# Shaping a nanobody against TusB

TusB is a small subunit of a bacterial sulfurtransferase complex. The site considered here combines a largely hydrophobic helix, the loop that follows it and a strand near the end of the chain, along with neighbouring parts of the fold.

The TusB sequence: MKVLHIIKKTNDTYAWEAALRQREKKDGQVLVLLLHDAVLASGPVDADGVFACRDDVAARGVKTKAQLVGYEEIVKMLLEADSVVCW

The starting nanobody: QVQLQESGGGLVQAGGSLRLSCAASGRTSNLLLMGWFRQAPGKEREFVATILIQLGDIYYTDSVKGRFTISRDNAKNTVYLQMNSLKPDDTAVYYCAARLARRSYDEPPNGGGYWGQGTQVTVSS

The two are predicted to dock like this:
Amino acid sequence: MKVLHIIKKTNDTYAWEAALRQREKKDGQVLVLLLHDAVLASGPVDADGVFACRDDVAARGVKTKAQLVGYEEIVKMLLEADSVVCW
Amino acid sequence: QVQLQESGGGLVQAGGSLRLSCAASGRTSNLLLMGWFRQAPGKEREFVATILIQLGDIYYTDSVKGRFTISRDNAKNTVYLQMNSLKPDDTAVYYCAARLARRSYDEPPNGGGYWGQGTQVTVSS
Repeated sequence: MKVLHIIKKTNDTYAWEAALRQREKKDGQVLVLLLHDAVLASGPVDADGVFACRDDVAARGVKTKAQLVGYEEIVKMLLEADSVVCW
Repeated sequence: QVQLQESGGGLVQAGGSLRLSCAASGRTSNLLLMGWFRQAPGKEREFVATILIQLGDIYYTDSVKGRFTISRDNAKNTVYLQMNSLKPDDTAVYYCAARLARRSYDEPPNGGGYWGQGTQVTVSS
């Protein structure tokens, strides 16, 4: 079972805590996708399964250790997940 | 619980235009994504265009950029694909797809995406 969490706000500690807590359950794969201002980073962005939108990162001129994904990969992730949580 | 109905396909000469529609009905309150995929004979289904309903983001595959435009009816959960400058290589069955999001991470899984039955687009040379 694959769960995708979308985080779109900077410093969204509730979203990060929820995603990390669900990962601790070990019931499947938990992924995090950072969109919009969330790419400015406020959590463990270098952890496995954390991705950031390439274009959102480029538009904001920031560096990130999160794995960069383009639009085709983002759409694939959104459609392949068993559940999507949008924060 | 979501049903998708495509329309607007047909036969058109190269360089022509078509407009596809996809209406979503049923339980659409948490609709996150609607978009279009296509499958040509003997090929895998490929991404064409999508819109993230609540975020407003619009994505296109490179081969259709500048020629295709996805848009949404503000009043309802209907998306359109305006296809201009059509090429024979655009010949395919076009499928509407939709994805819901959960309201909370504690809710049961909301399943995979939803797909329409497809509408044929044929572009003759």

Residues are numbered sequentially along each chain, without an antibody numbering scheme. All structures and outcomes here are computed from predicted models of the interface, and none is measured. Each design makes replacements in the best sequence so far, called the template, and each replacement lies in one of the nanobody's binding loops, CDR1, CDR2 or CDR3.

## The binding loops around the helix and strand

Q: What does Leu33Tyr do in CDR1?

A: It is predicted to be very harmful. The binder's Leu33 rests against target Leu78, whereas the tyrosine version yields no reliable model of the complex. The larger ring may not fit, but there are no trustworthy new contacts to inspect. The starting sequence remains the template.

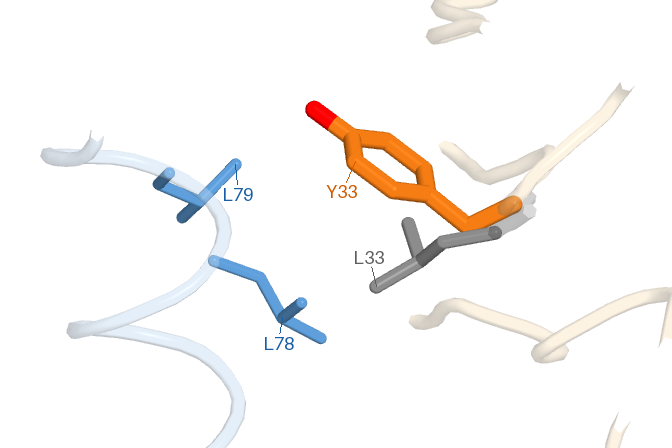
Leu33Tyr beside target Leu78 and Leu79, with the old side chain in gray, the new one in orange and target residues in blue. Here and below, any dashes link polar atoms that lie close in one sampled model; a bond that most other predictions lack is treated as absent in the text.

Q: How do Leu55Ile in CDR2 and Gly112Lys in CDR3 fare together?

A: The pair is predicted to be helpful and enters the template. Leu55 touches target Lys8 and His36, while isoleucine keeps Lys8 and trades His36 for the hydrophobic Ile6, Leu35 and Cys86. Gly112 only grazes target Asp82, but the positive lysine forms a salt bridge with it.

Elsewhere, binder Leu52 meets target Leu78, and target Leu79 gains packing from binder Ala97 and a backbone hydrogen bond from binder Gly113. The binder gives up Tyr59's contact with target Val75, Thr61's hydrogen bond to target Glu72 and Arg99's to the backbone of target Asp82. Either replacement, or both, could account for the gain.

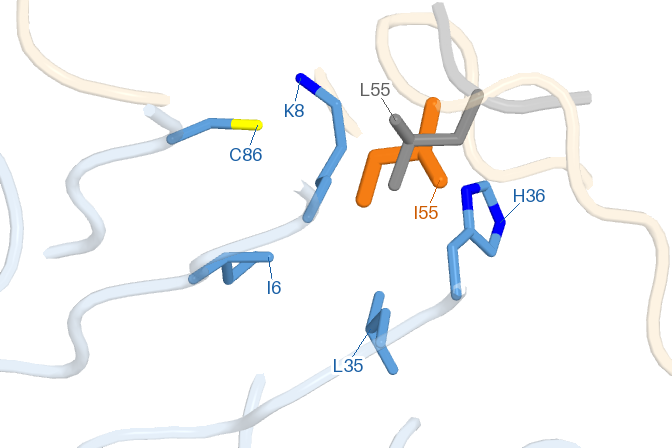
Leu55Ile among target Ile6, Lys8, Leu35, His36 and Cys86.

Q: What happens when CDR2 takes Leu52Gln and Asp57Gln?

A: This design is predicted to be strongly harmful, so the template stands. Leu52's packing against target Leu78 fades to glancing contacts. Asp57 hydrogen-bonds to target His36, though near the like-charged target Asp56, while Gln57 lies against target Tyr71 instead. Binder Leu32, Leu33 and Ile55 also lose packing. A polar amide probably suits the hydrophobic helix poorly, but the lost hydrogen bond may matter too.

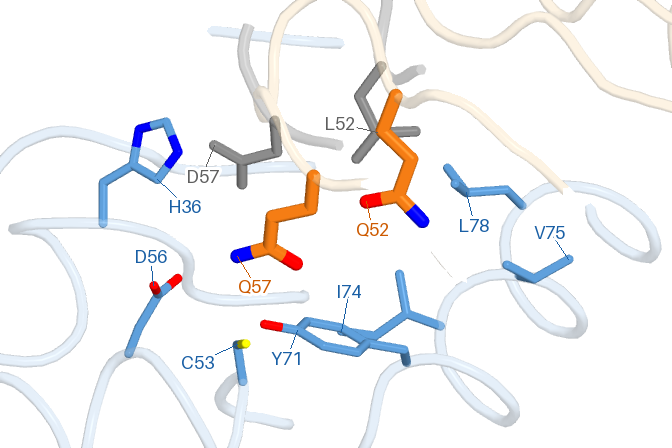
Leu52Gln and Asp57Gln with target His36, Asp56, Tyr71, Ile74, Val75 and Leu78.

Q: What is the effect of Arg99Gln in CDR3?

A: The replacement is predicted to be helpful and is carried forward. Both side chains hydrogen-bond to the backbone of target Leu78 and Ala81 and lean on target Val84, so the contacts do not explain the gain. Perhaps glutamine does the same job without the cost of partly burying a charge.

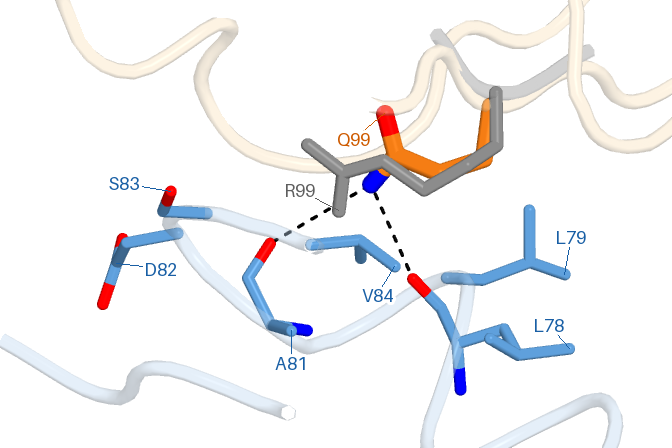
Arg99Gln near target Leu78, Ala81, Asp82 and Val84.

Q: How does the template respond to Leu33Ile in CDR1 with Leu52Val in CDR2?

A: The predicted effect is very harmful, and neither is kept. Ile33 retains target Leu78 and adds Val75, but the shorter Val52 loses target Leu78 and finds no stable partner. Binder Ala101 also leaves target Val84. Lost reach at position 52 is a plausible cause, although altered branching at position 33 could contribute.

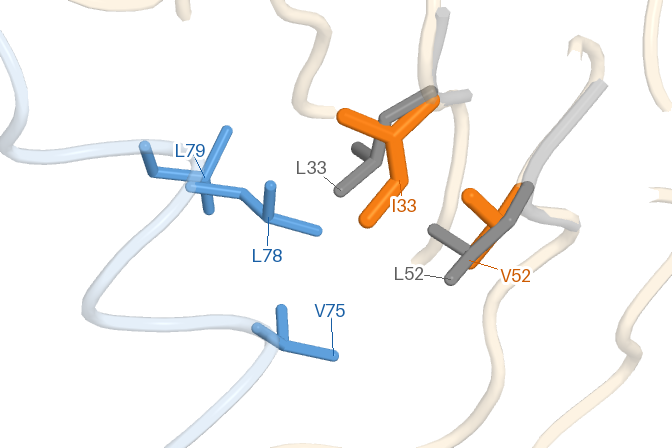
Leu33Ile and Leu52Val beside target Val75, Leu78 and Leu79.

Q: What about Leu32Ile in CDR1?

A: It is predicted to be harmless but brings no gain, so the template keeps leucine. The side chain's packing shifts from target Val84 toward Cys86 on the same strand. Binder Leu33 picks up target Val75 and Leu79, and binder Asn110 gains a backbone hydrogen bond with target Asp82. Either hydrophobic shape seems adequate here.

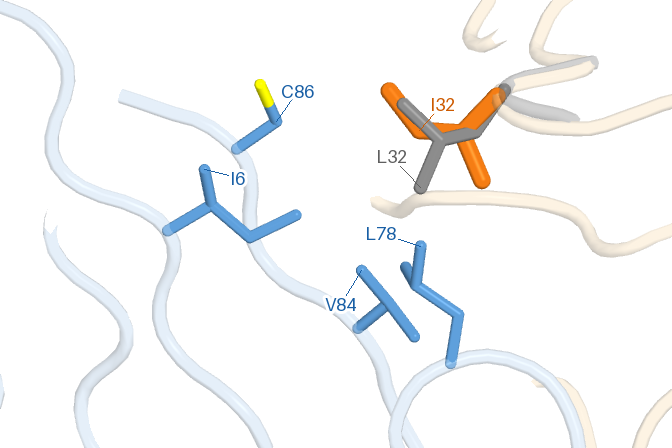
Leu32Ile with target Ile6, Leu78, Val84 and Cys86.

## CDR3 along the target's strand and loop

Q: What comes of Arg102Gln in CDR3?

A: Glutamine is predicted to be helpful, and this design becomes the template. Arg102 hydrogen-bonds to target Ser83, touches Val85 and pairs its backbone with that of Val84. Gln102 keeps the backbone pairing and, without the Ser83 hydrogen bond, lies along target Ser83, Val84 and Val85. Binder Tyr105 gains target Val85, while binder Ala101 loses Val84. A shorter, uncharged side chain may sit more comfortably on this strand.

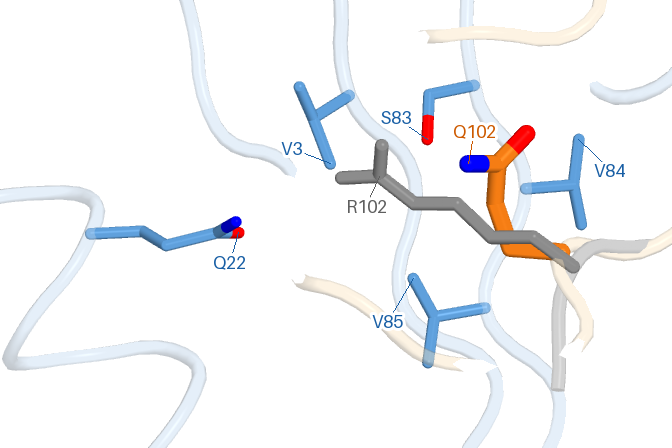
Arg102Gln with target Val3, Gln22, Ser83, Val84 and Val85.

Q: Further along CDR3, how does Tyr105Leu do?

A: The change is predicted to be neutral and is not adopted. Tyrosine touches target Ala18, Val85 and Trp87. Leucine loses Ala18 but holds the others, and binder Leu33 gains target Leu79. This suggests that covering the hydrophobic end of the strand matters more than having an aromatic ring.

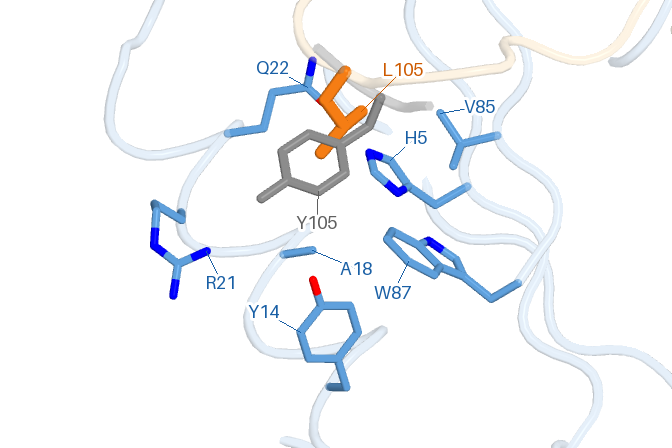
Tyr105Leu near target Tyr14, Ala18, Arg21, Val85 and Trp87.

Q: What does Gly113Trp do near the end of CDR3?

A: It is predicted to be severely harmful, and glycine stays. Gly113 shares a backbone hydrogen bond with target Leu79, but with tryptophan the nanobody cannot be placed on TusB with confidence. Such a close approach of backbones probably leaves little space for a large ring.

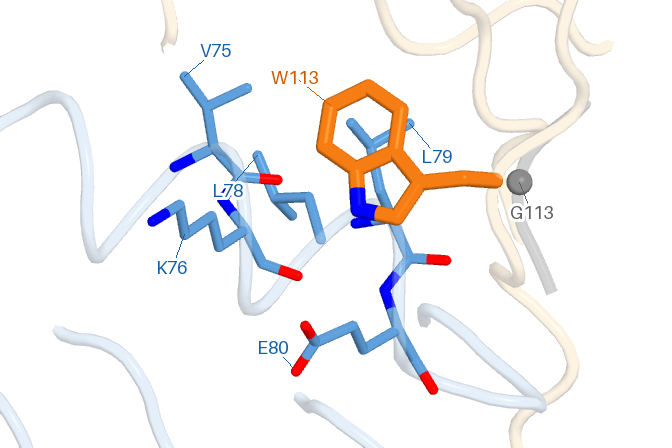
Gly113Trp, laid onto the template's pose, with target Val75, Lys76, Leu78, Leu79 and Glu80.

Q: What follows from combining Gln102Ser and Gly111Asn in CDR3?

A: Together they are predicted to be harmful, leaving the template unchanged. Ser102 keeps the backbone bond to target Val84 and hydrogen-bonds to Ser83, but lacks glutamine's packing along the strand. Asn111 loses glycine's backbone bond with target Asp82 and merely brushes Ala81, while binder Asn110 bonds to Asp82 instead. This design cannot separate the two losses.

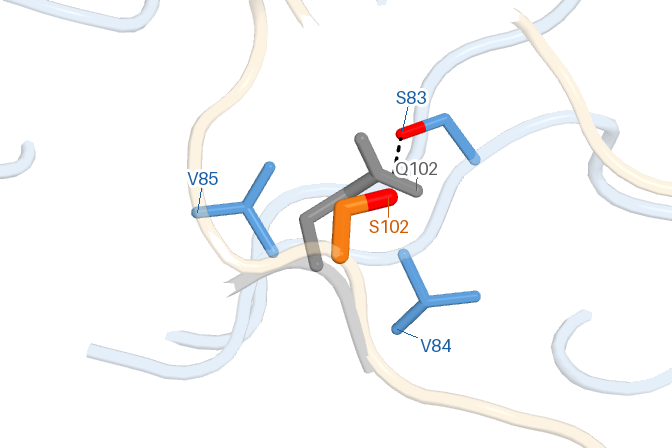
Gln102Ser beside target Ser83, Val84 and Val85.

Q: How does Gly113Phe fare in CDR3?

A: Phenylalanine is predicted to be very harmful and is discarded. Its ring contacts target Leu78 and Leu79, but glycine's backbone bond to Leu79 disappears. Binder Leu33, Thr50 and Ala97 lose their packing on the helix, although binder Thr61 and Gln102 gain hydrogen bonds to target Glu72 and Ser83, respectively. The ring appears to make its contacts by displacing its neighbours.

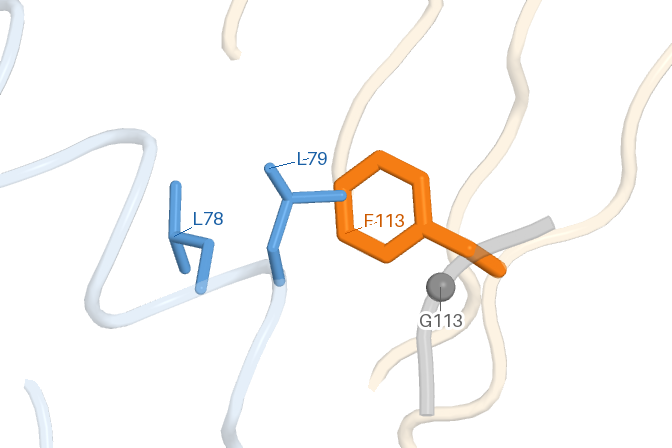
Gly113Phe next to target Leu78 and Leu79.

Q: And Gln102Val, in the same loop?

A: This one is predicted to be harmless, with no advantage, so glutamine remains. Valine preserves the backbone bond with target Val84 and the contact with Val85, but drops the packing on Ser83 and Val84. At target Asp82, binder Asn110 gains a backbone bond and binder Lys112 loses packing. Glutamine's edge over arginine may therefore owe more to shedding charge or length than to extra contacts.

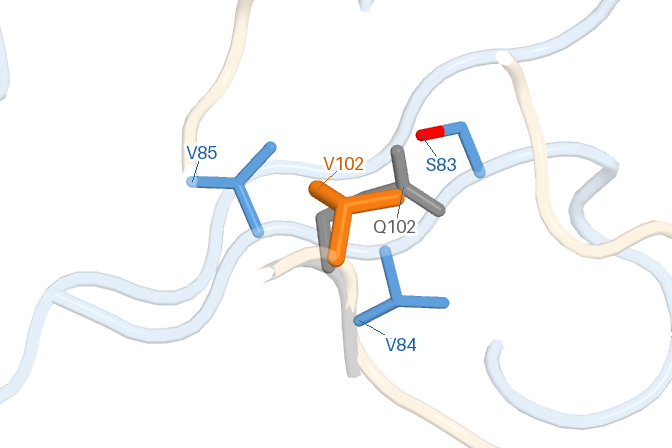
Gln102Val alongside target Ser83, Val84 and Val85.

## The helix face and its neighbouring patch

Q: What does Leu33Tyr do in CDR1 of the current template?

A: It is again predicted to be very harmful, and leucine is retained. This time there is a model to read: tyrosine touches target Val75, Leu78 and Leu79, where leucine touches Leu78. The wider contact does not explain the decline, though a bulky ring with a polar hydroxyl may fit this hydrophobic surface poorly.

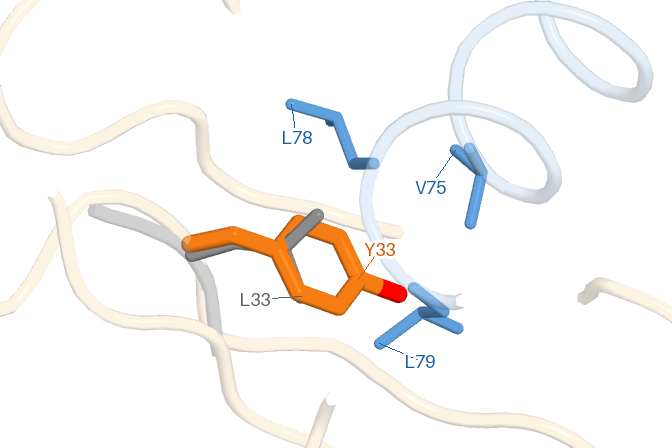
Leu33Tyr with target Val75, Leu78 and Leu79.

Q: What is the result of Leu33Val in CDR1 plus Ile55Phe in CDR2?

A: The combination is predicted to be harmful and is set aside. Val33 still touches target Leu78, and Phe55 meets the same target residues as isoleucine: Ile6, Lys8, Leu35 and Cys86. Binder Gln99 adds packing on target Leu78, and binder Asn110 a backbone bond with target Asp82. These contacts offer no clear cause, and either change in size could be responsible.

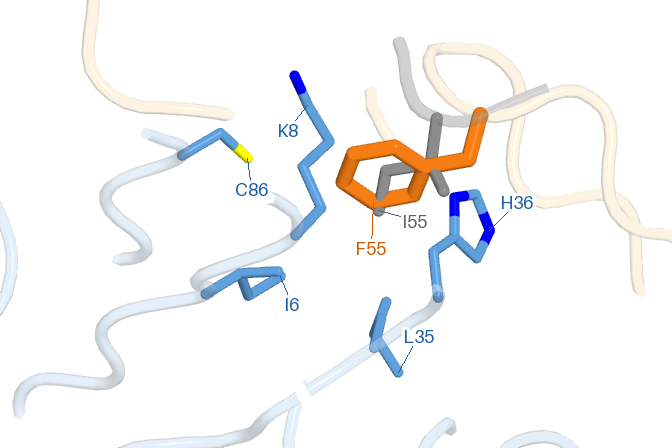
Ile55Phe among target Ile6, Lys8, Leu35, His36 and Cys86.

Q: How do Tyr59Asn in CDR2 and Gly113Tyr in CDR3 turn out?

A: They are predicted to be highly harmful, so the template holds. There, Tyr59 lies against target Tyr71 and Ile74, and Gly113 bonds to the backbone of target Leu79. The new design has no dependable placement. Given the other aromatic replacements at position 113, Tyr113 could be enough to explain this, which leaves the effect of Asn59 unknown.

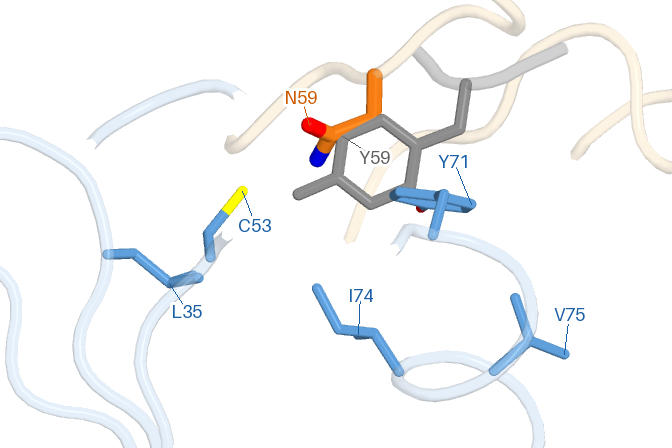
Tyr59Asn near target Leu35, Cys53, Tyr71, Ile74 and Val75.

## CDR3 beside target Asp82

Q: What happens with Gly111Tyr?

A: A harmful effect is predicted, and the template keeps glycine. The backbone bond from Gly111 to target Asp82 gives way to a faint touch. Binder Gln102 also loses its packing along target Ser83, Val84 and Val85, while gaining a hydrogen bond to Ser83. Glycine's flexibility may allow a loop shape that other residues cannot easily adopt.

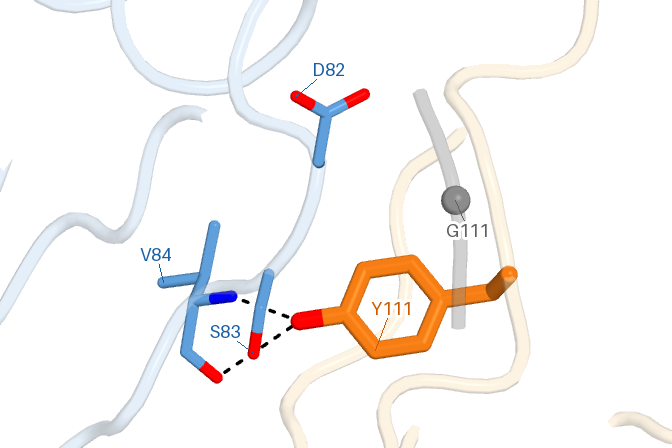
Gly111Tyr beside target Asp82, Ser83 and Val84.

Q: What does Gly111Pro do at the same position?

A: Proline is also predicted to be harmful and is not kept. The backbone bond with target Asp82 vanishes, and Pro111 makes no lasting contact. Binder Gln99 loses its bond to target Ala81, and both it and binder Gln102 lose packing on target Val84. New contacts from binder Leu33 to target Leu79 and binder Asn110 to target Asp82 do not compensate. Asparagine, tyrosine and proline all lose the same bond, which points to a backbone geometry best supplied by glycine.

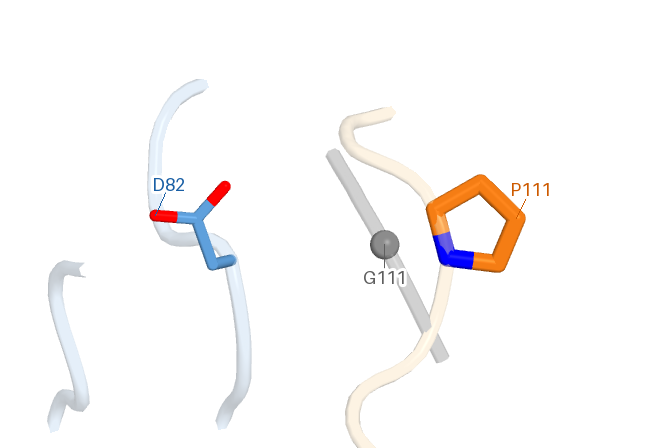
Gly111Pro next to target Asp82.

## The whole interface

The best design carries Leu55Ile, Arg99Gln, Arg102Gln and Gly112Lys. It is predicted to be far better than the starting nanobody, and its interface is modelled with confidence.

Its sequence: QVQLQESGGGLVQAGGSLRLSCAASGRTSNLLLMGWFRQAPGKEREFVATILIQIGDIYYTDSVKGRFTISRDNAKNTVYLQMNSLKPDDTAVYYCAAQLAQRSYDEPPNGKGYWGQGTQVTVSS

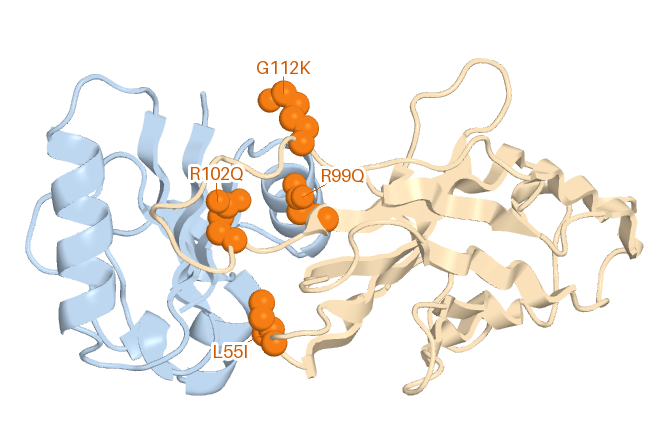
The whole complex, with TusB in pale blue, the nanobody in pale orange and the side chains that differ from the start as orange spheres.

On the target's helix, the predictions favor closely fitted hydrophobic side chains. Binder Leu33 and Leu52 cover target Leu78, and binder Tyr59 covers target Tyr71 and Ile74. The binder's Phe37, Phe47, Thr50, Ala97 and Trp115 complete the surface around target Val75 and Leu79, though these positions are untested. Nearby, the favored design has Ile55 against target Ile6, Leu35 and Cys86, and Asp57 hydrogen-bonded to target His36.

Along the target's loop and strand, the predictions favor backbone hydrogen bonds, with glutamine at binder position 99, an uncharged glutamine or valine at 102, and glycine at 111 and 113. Binder Lys112 complements target Asp82, although its benefit is seen only together with Ile55. There is some freedom at binder position 32, which takes leucine or isoleucine, and at 105, which takes tyrosine or leucine.

The predictions argue against tyrosine at binder position 33, aromatic rings at 113 and giving up glycine at 111. Less directly, they also disfavor a shorter or polar residue at 52. On this surface, they reward preserving the close approach of the backbones and the existing hydrophobic fit over adding bulk for extra contacts.